Side-chain choices for a minibinder against an antirestriction protein

How does a small helical protein grip a surface where acidic side chains lie among tyrosine rings and exposed backbone? Polar groups give up water when they are buried and need new partners in return, while nonpolar patches need a close fit. That is the problem an antirestriction protein poses here for a 90-residue minibinder.

Target sequence: MSYQLALEAAGCEVLDYVEYGCYQGEWLALIRKDGALGVCEGSYGSCSVCDAFEAEFGYLDDEEADYQKRLADFGEGYLPANTFEEMIAKLQKDVENYSYDDDYKSMLNTVINWQKQYGV

Starting binder sequence: SSLAETEEKIREIFEEVLERVEDLRENGARKRKVDKVRSKLRRNSRILDKIPKAGELKDKLMIMLVKLQVAKDKKSVIEALLKAIREFLN

Backbone model:
């Protein structure tokens, strides 16, 4: 996955990655960096005018000398990761504000399940 | 009435977006912050699309926010975002 590659280049071990929506939407990533678990979030789309990764990398040759540096710089833009508690609190507010949108409920459940599965 | 309520809600949404874009100018346009603005616009599309001018602004802003993330001259794009929102709210 493209955002996963950027996070990995930025020094994260990506333990899980989930997208919500169709053609465009949100993603969540469970990562470990410097021994600490955390949750990164972002948006995605399906083309260069609606997806930041495609806009940056869609026309780049992955053998370009600075390609890996560009990936790392891109992934750094999603760091530092949220703690589980921070992410849960943010998603609880989103569920309340957009109660008719099942994506936020699904995202909240994902983070709660990650917290249970991977410990604190 | 429902039209007046819709217009007021739309104004509130763009006022919040304006505040967030001003924060991007002041504190940096980190990718996750920019993505949060895009998410806010997308999540409110149902209401914003009820009025054609508001839906058009939403679509324009979403494209400009992606351009912001890859632009070398981020300041120029941020100023264009601010101008577009302020003209709508004027």
């Amino acid at each position: 996955m493209s955002y996963q590659l950027a996070l990995e280049a930025a020094g994260c071990e990506v333990l899980d990655y989930v997208e919500y929506g169709c053609y465009q939407g949100e993603w969540l990533a469970l990562i470990r960096k410097d021994g600490a678990l955390g949750v990164c979030e972002g948006s995605y789309g399906s083309c260069s005018v609606c997806d930041a990764f495609e806009a940056e990398f869609g026309y780049l040759d992955d053998e370009e000398a600075d390609y890996q540096k560009r990936l790392a710089d891109f992934g750094e833009g999603y760091l530092p990761a949220n703690t589980f508690e921070e992410m849960i609190a943010k998603l609880q507010k989103d569920v309340e504000n957009y109660s008719y949108d099942d994506d936020y409920k699904s995202m909240l459940n994902t983070v709660i399940n990650w917290q249970k599965q991977y410990g604190v | 009435s429902s039209l007046a309520e819709t217009e007021e809600k739309i104004r509130e949404i763009f006022e919040e977006v304006l505040e967030r874009v001003e924060d991007l100018r002041e504190n940096g346009a980190r990718k996750r912050k920019v993505d949060k603005v895009r998410s806010k616009l997308r999540r409110n599309s149902r209401i914003l699309d009820k009025i054609p001018k508001a839906g058009e602004l939403k679509d324009k802003l979403m494209i400009m926010l992606v351009k912001l993330q890859v632009a070398k001259d981020k300041k120029s794009v941020i100023e264009a975002l601010l101008k577009a929102i302020r003209e709508f709210l004027n």

All structures and binding effects here are computed, not measured. Each mutant is made from and compared with the parent sequence, the best binder so far, and its mutations carry forward only where stated. Mutations are always in the binder.

How would binding shift if the binder took on Arg43 to Leu and Ile63 to Phe?

Result: It would likely weaken. Arg43, in helix 2, forms salt bridges with target Asp101 and Asp103 and hydrogen-bonds to target Tyr104, while Ile63, in helix 3, grazes target Val49. Leucine cannot supply those polar bonds, but the mutant has no reliable pose, and neither mutation can be blamed alone.

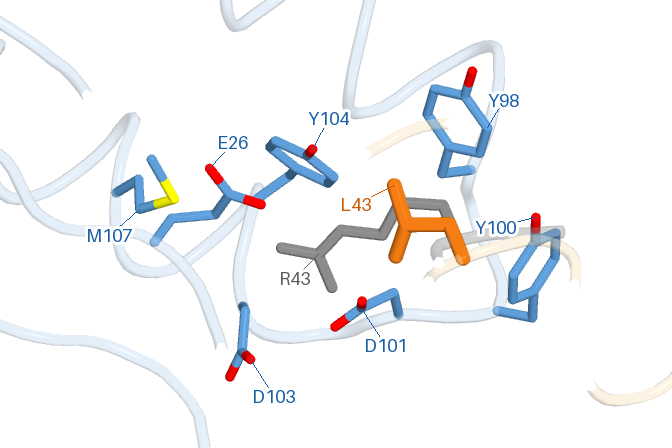
Arg43 to Leu near target Tyr98, Asp101, Asp103 and Tyr104, with the old side chain gray, the new one orange and target residues blue. Each close-up shows one of several predicted models, with close polar atoms joined by dashes; only those that persist from model to model count as bonds in the text.

How does the Arg38 to Gly mutant compare with the parent sequence?

Result: It is predicted to bind more weakly. Arg38 reaches from helix 2 to hydrogen-bond with the backbone of target Cys50. The mutant's placement is uncertain, but glycine removes the whole side chain and may also loosen the helix.

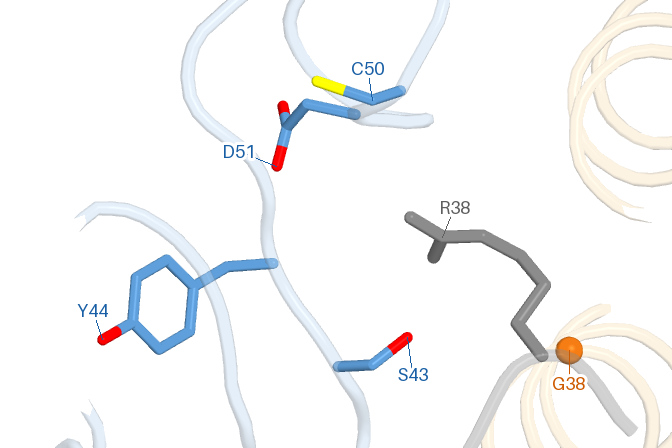
Arg38 to Gly beside target Ser43, Cys50 and Asp51.

How does Arg42 to Ser look for binding?

Result: Poor; predicted binding deteriorates. Arg42, in helix 2, lies against target Gln24 and Gly25 and pairs with target Glu26. Serine is probably too short to cover this patch, though its contacts cannot be modelled confidently.

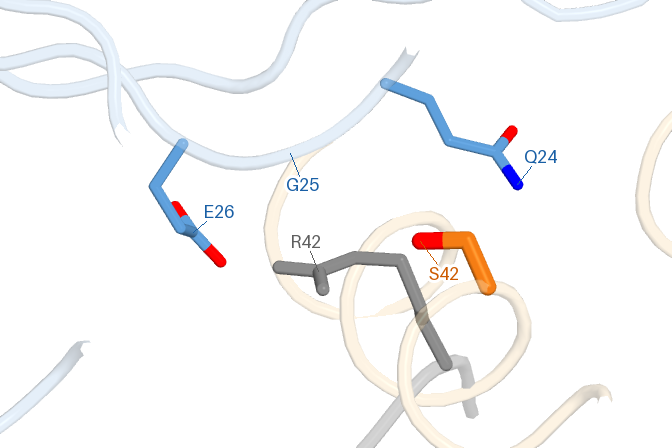
Arg42 to Ser beside target Gln24, Gly25 and Glu26.

If I introduce Lys40 to Arg, does binding go down?

Result: No, it is expected to hold steady. Lys40, in helix 2, only brushes target Tyr98. Arginine rests on that ring, forms a salt bridge with target Asp94 and hydrogen-bonds to target Tyr104. These richer contacts do not explain the unchanged outcome, and Lys40 stays.

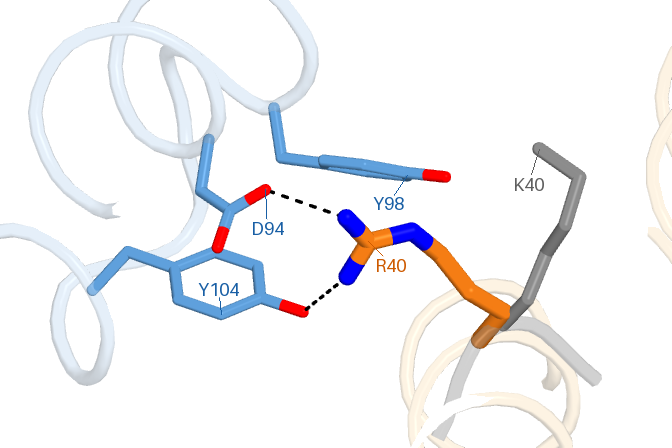
Lys40 to Arg near target Asp94, Tyr98 and Tyr104.

Does the Arg30 to Lys mutant outperform the parent sequence?

Result: No, it is predicted to underperform. From a binder loop, Arg30 hydrogen-bonds to the backbone of target Glu76 and Leu79. Lysine keeps the charge yet yields no dependable pose, suggesting that arginine's broad, hydrogen-bonding tip matters here.

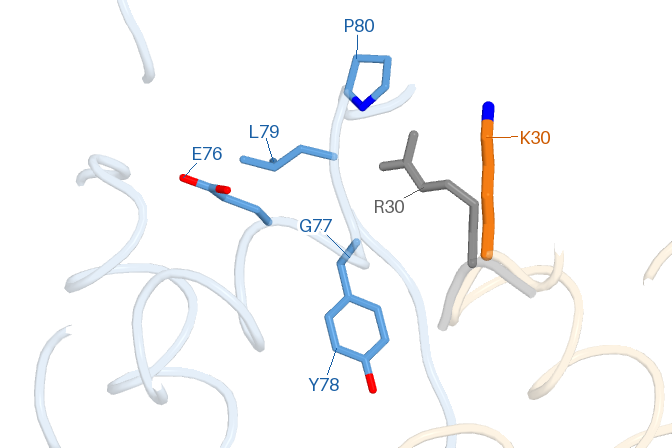
Arg30 to Lys alongside target Glu76, Gly77 and Leu79.

Does the Arg32 to Ile mutant lose affinity?

Result: Yes, computed affinity falls. Arg32, early in helix 2, shares a backbone hydrogen bond with target Gly77 and also bonds to the backbone of target Pro80. Isoleucine's contacts are unresolved, but a branched, nonpolar side chain plausibly suits this polar spot badly.

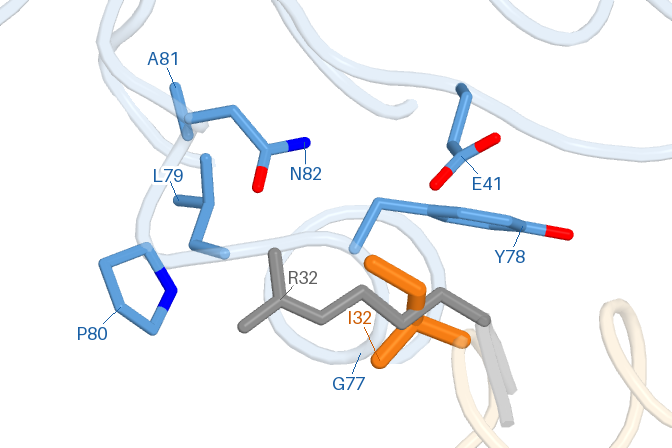
Arg32 to Ile near target Glu41, Gly77 and Pro80.

How would binding shift with Val66 to Lys?

Result: It would probably weaken. Val66, in helix 3, nestles against target Val49 and Cys50. No trustworthy pose emerges for the mutant, and pressing a long, charged side chain onto this nonpolar patch may be costly.

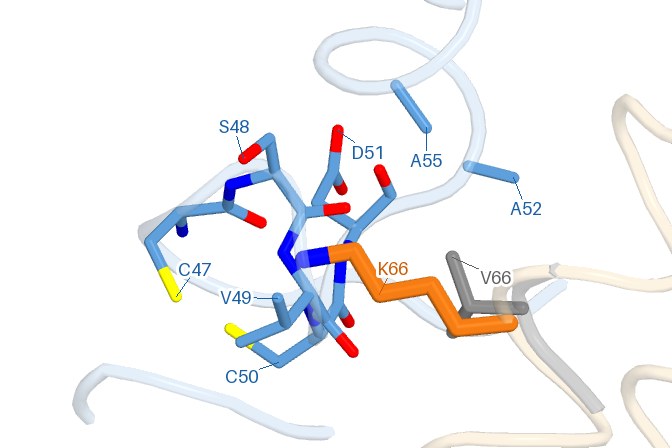
Val66 to Lys, laid onto the parent's pose, near target Val49 and Cys50.

How does the Lys31 to Asn mutant bind compared with the parent sequence?

Result: It is predicted to bind far more tightly and becomes the parent sequence. At the start of helix 2, Lys31 rests against target Phe74, Gly77 and Tyr78. Asparagine keeps the packing on Gly77 and Tyr78, hydrogen-bonds to the backbone of Phe74 and adds a backbone-to-backbone bond with Gly77. Binder Arg32 and Asp35 also settle onto target Tyr78, so the short amide seems to let the helix seat more closely.

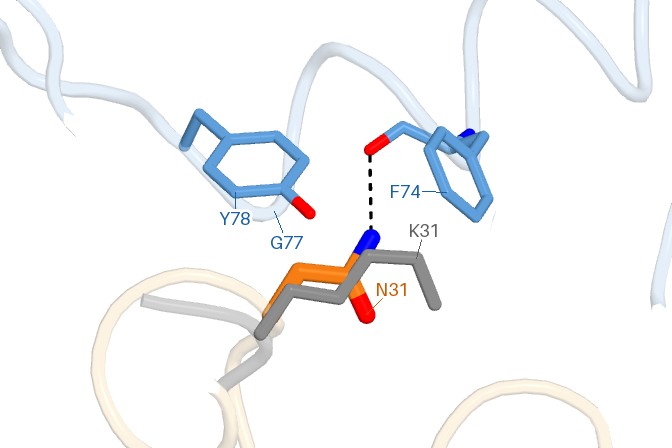
Lys31 to Asn beside target Phe74, Gly77 and Tyr78.

How do Val66 to Met and Gln69 to Ile look together?

Result: Poor; modelled binding declines. Methionine spreads beyond target Val49 and Cys50 to Asp51, Ala52 and Ala55, while isoleucine keeps glutamine's contact with target Ala52. Elsewhere, binder Asp35 loses its backbone bond to target Ser43 and its packing on target Tyr78, and binder Lys72 nears the like-charged target Arg70. The altered helix 3 may nudge the binder out of position, though the two mutations' shares are unknown.

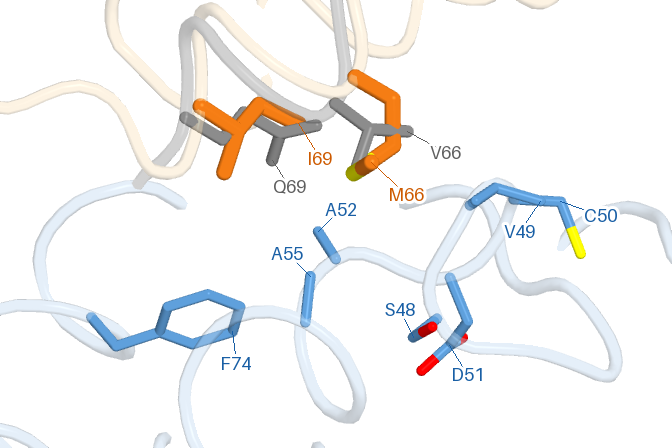
Val66 to Met and Gln69 to Ile near target Val49, Cys50, Ala52 and Ala55.

If I introduce Asn31 to Met and Arg43 to Glu, does binding go down?

Result: Yes, it is predicted to drop sharply. Methionine lacks the amide that bonds to the backbone of target Phe74, and glutamate puts a negative charge where Arg43 now pairs with target Asp94. Either could hurt, and there is no credible pose to inspect.

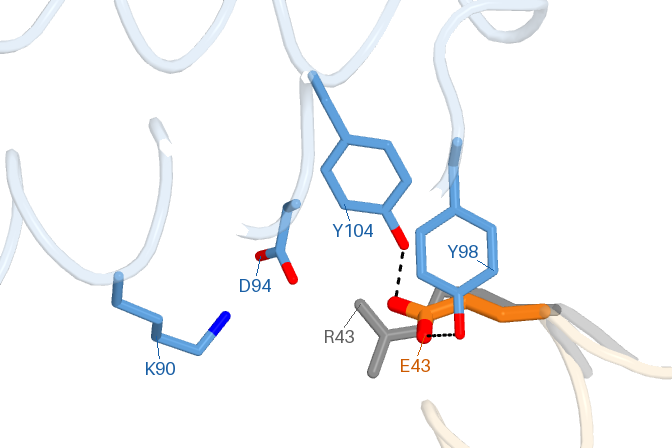
Arg43 to Glu near target Asp94, Tyr98 and Tyr104.

Does a mutant with Arg38 to Ile and Arg42 to Asp outperform the parent sequence?

Result: No, its computed binding is far worse. Isoleucine cannot replace the hydrogen bond from Arg38 to target Cys50, and aspartate may be repelled by target Glu26, the partner of Arg42. With the pose uncertain and the mutations combined, both remain conjectures.

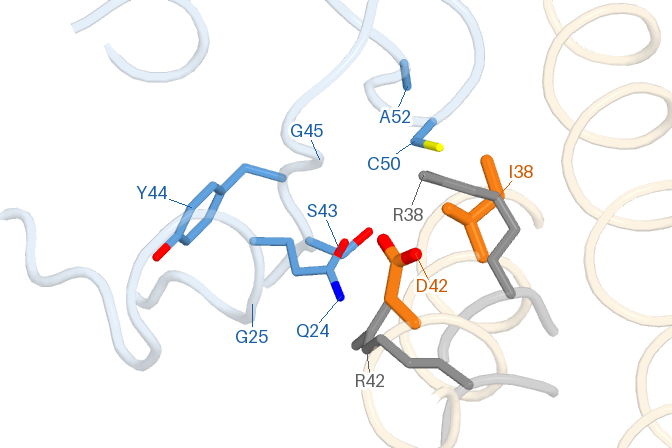
Arg38 to Ile and Arg42 to Asp near target Gln24, Gly25, Ser43 and Cys50.

Does the Arg42 to Leu mutant lose affinity?

Result: No, predicted affinity is preserved, and the parent sequence stands. Leucine gives up the salt bridge to target Glu26 but still covers target Gln24 and Gly25. Given serine's poorer showing, enough bulk to pack here appears to matter more than positive charge.

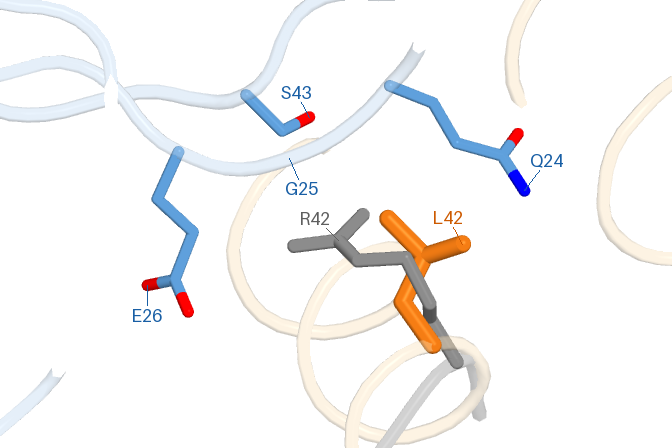
Arg42 to Leu beside target Gln24, Gly25 and Glu26.

How would binding shift if the binder took on Arg43 to Val?

Result: It would probably not shift, so Arg43 stays. Valine loses the salt bridge to target Asp94 and the hydrogen bond to target Tyr104, but still leans on target Tyr98 and Tyr104, and its backbone bonds to target Tyr100. Binder Ser39 and Lys40 gain hydrogen bonds to target Ser43 and Tyr98, respectively, which may compensate.

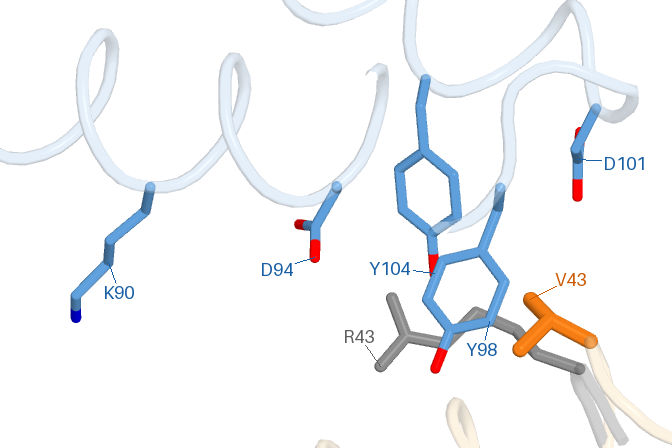
Arg43 to Val near target Asp94, Tyr98 and Tyr104.

How does a mutant with Asn44 to Val and Val66 to Lys compare with the parent sequence?

Result: It is expected to bind far more weakly. Asn44, in helix 2, scarcely reaches target Tyr98, whereas Val66 sits on target Val49 and Cys50. The new contacts are unknown. Lys66 is the likelier cause, since it is unfavorable alone, but Val44 may contribute.

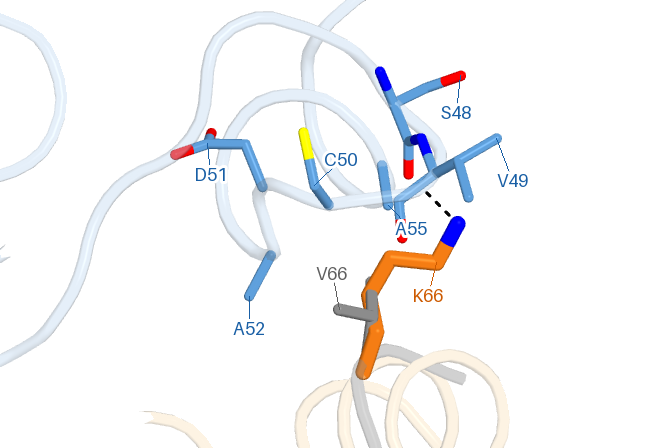
Val66 to Lys near target Val49, Cys50 and Asp51.

How does Asn31 to Trp look for binding?

Result: Very poor; predicted binding deteriorates greatly. Asn31 fits closely against target Gly77 and Tyr78 while bonding to the target backbone. The mutant cannot be placed with confidence, and tryptophan's large ring probably overfills this space.

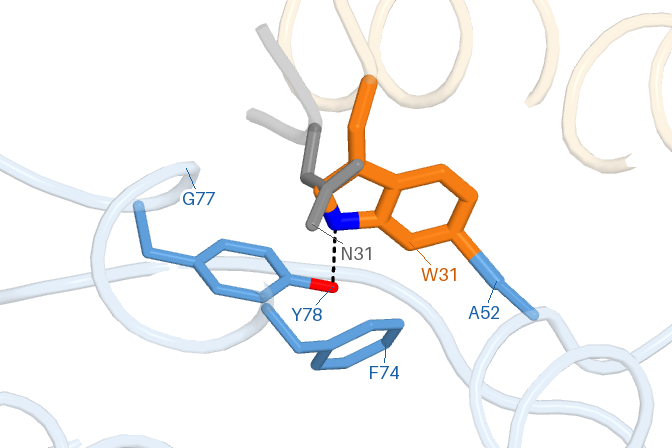
Asn31 to Trp beside target Phe74, Gly77 and Tyr78.

If I introduce Val66 to Phe, does binding go down?

Result: Yes, modelled binding drops steeply. Phenylalanine is nonpolar like valine, yet no convincing arrangement replaces valine's fit on target Val49 and Cys50. Together with the lysine and methionine mutants, this suggests that the site has room for only a compact side chain.

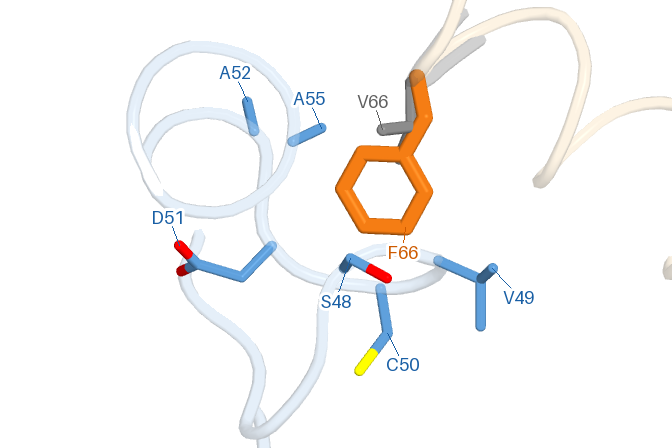
Val66 to Phe near target Val49, Cys50 and Ala52.

Does the Arg32 to Gln mutant outperform the parent sequence?

Result: Yes, it is predicted to bind better and becomes the parent sequence. Glutamine keeps the backbone bond with target Gly77 and the packing on target Tyr78, and adds a hydrogen bond to target Glu41, which isoleucine could not offer. That gain seems to outweigh binder Arg30 losing its bond to target Glu76.

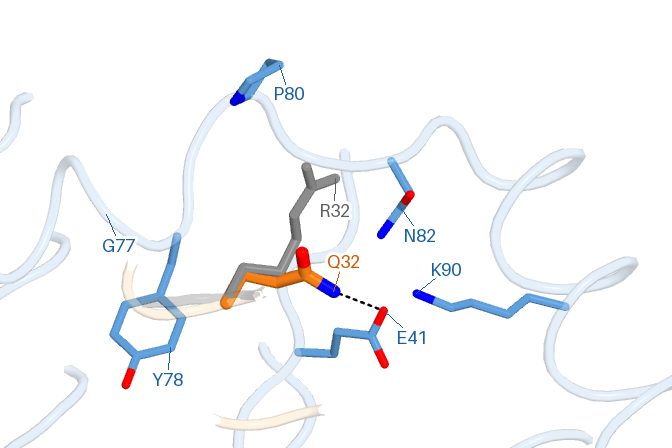
Arg32 to Gln near target Glu41, Gly77 and Tyr78.

Does a mutant with Ser39 to His and Arg43 to Asn lose affinity?

Result: Yes, the computed loss is large. Ser39, in helix 2, hydrogen-bonds to target Glu26, and Arg43 spans target Asp94, Tyr98 and Tyr104. Histidine may crowd the first site and asparagine may fall short of the second, but the pose is doubtful and neither is tested alone.

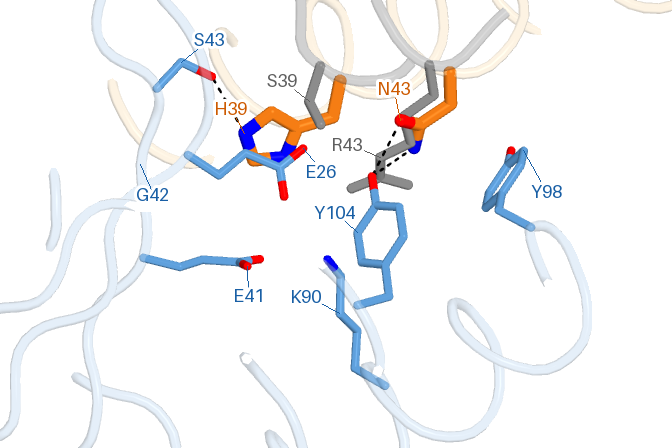
Ser39 to His and Arg43 to Asn near target Glu26, Ser43, Tyr98 and Tyr104.

How would binding shift with Arg38 to Lys and Ile63 to Met?

Result: It would probably strengthen, and both mutations are kept. Lysine gives up arginine's bond to the backbone of target Cys50 and only skims target Ser43, Cys50 and Ala52. Methionine, like isoleucine, hardly meets target Val49. Binder Ser39 gains a hydrogen bond to target Ser43, but the contacts do not clearly explain the gain, and neither mutation earns sole credit.

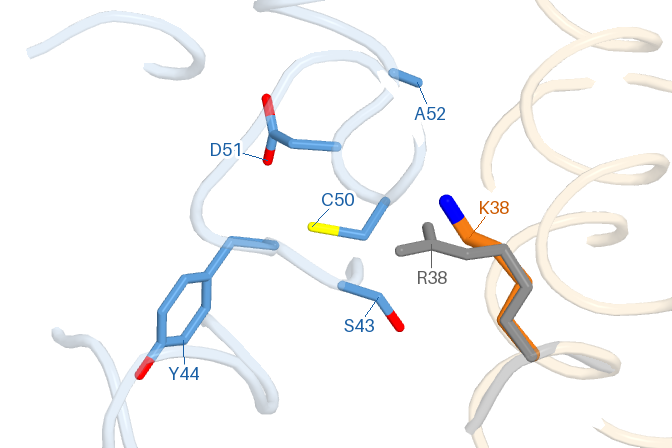
Arg38 to Lys beside target Ser43, Cys50 and Ala52.

The best design overall carries Lys31 to Asn, Arg32 to Gln, Arg38 to Lys and Ile63 to Met. Its interface is modelled with confidence, and its predicted binding is far better than that of the start.

Final binder sequence: SSLAETEEKIREIFEEVLERVEDLRENGARNQKVDKVKSKLRRNSRILDKIPKAGELKDKLMMMLVKLQVAKDKKSVIEALLKAIREFLN

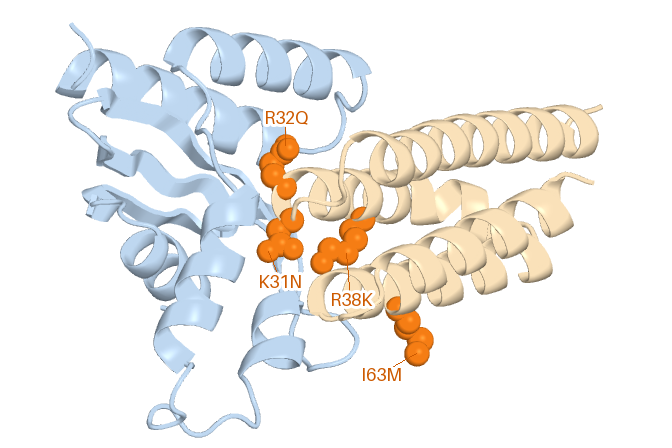
The final complex, with the target pale blue, the binder pale orange and side chains that differ from the start as orange spheres.

What does this target want from a binder? The predictions favor an interface carried mainly by helix 2, with neutral amides at its start: Asn31 against the target backbone at Phe74 and Gly77, and Gln32 reaching target Glu41. Arginine is preferred to lysine at binder position 30. Further along, binder Asp35 bonds to target Ser43 and Tyr78, binder Lys36 pairs with target Glu41, and binder Ser39 bonds to target Glu26 and Ser43, though none of these is varied alone.

Binder positions 42 and 43 appear to need packing more than salt bridges, tolerating leucine and valine respectively, and Lys38 with Met63 is favored as a pair. On helix 3, compact Val66 suits target Val49 and Cys50. The predictions disfavor bulk at binder position 31, isoleucine at 32, glycine at 38, serine at 42, and large or charged side chains at 66. Acidic residues at 42 or 43 also look risky, although that evidence comes only from double mutants.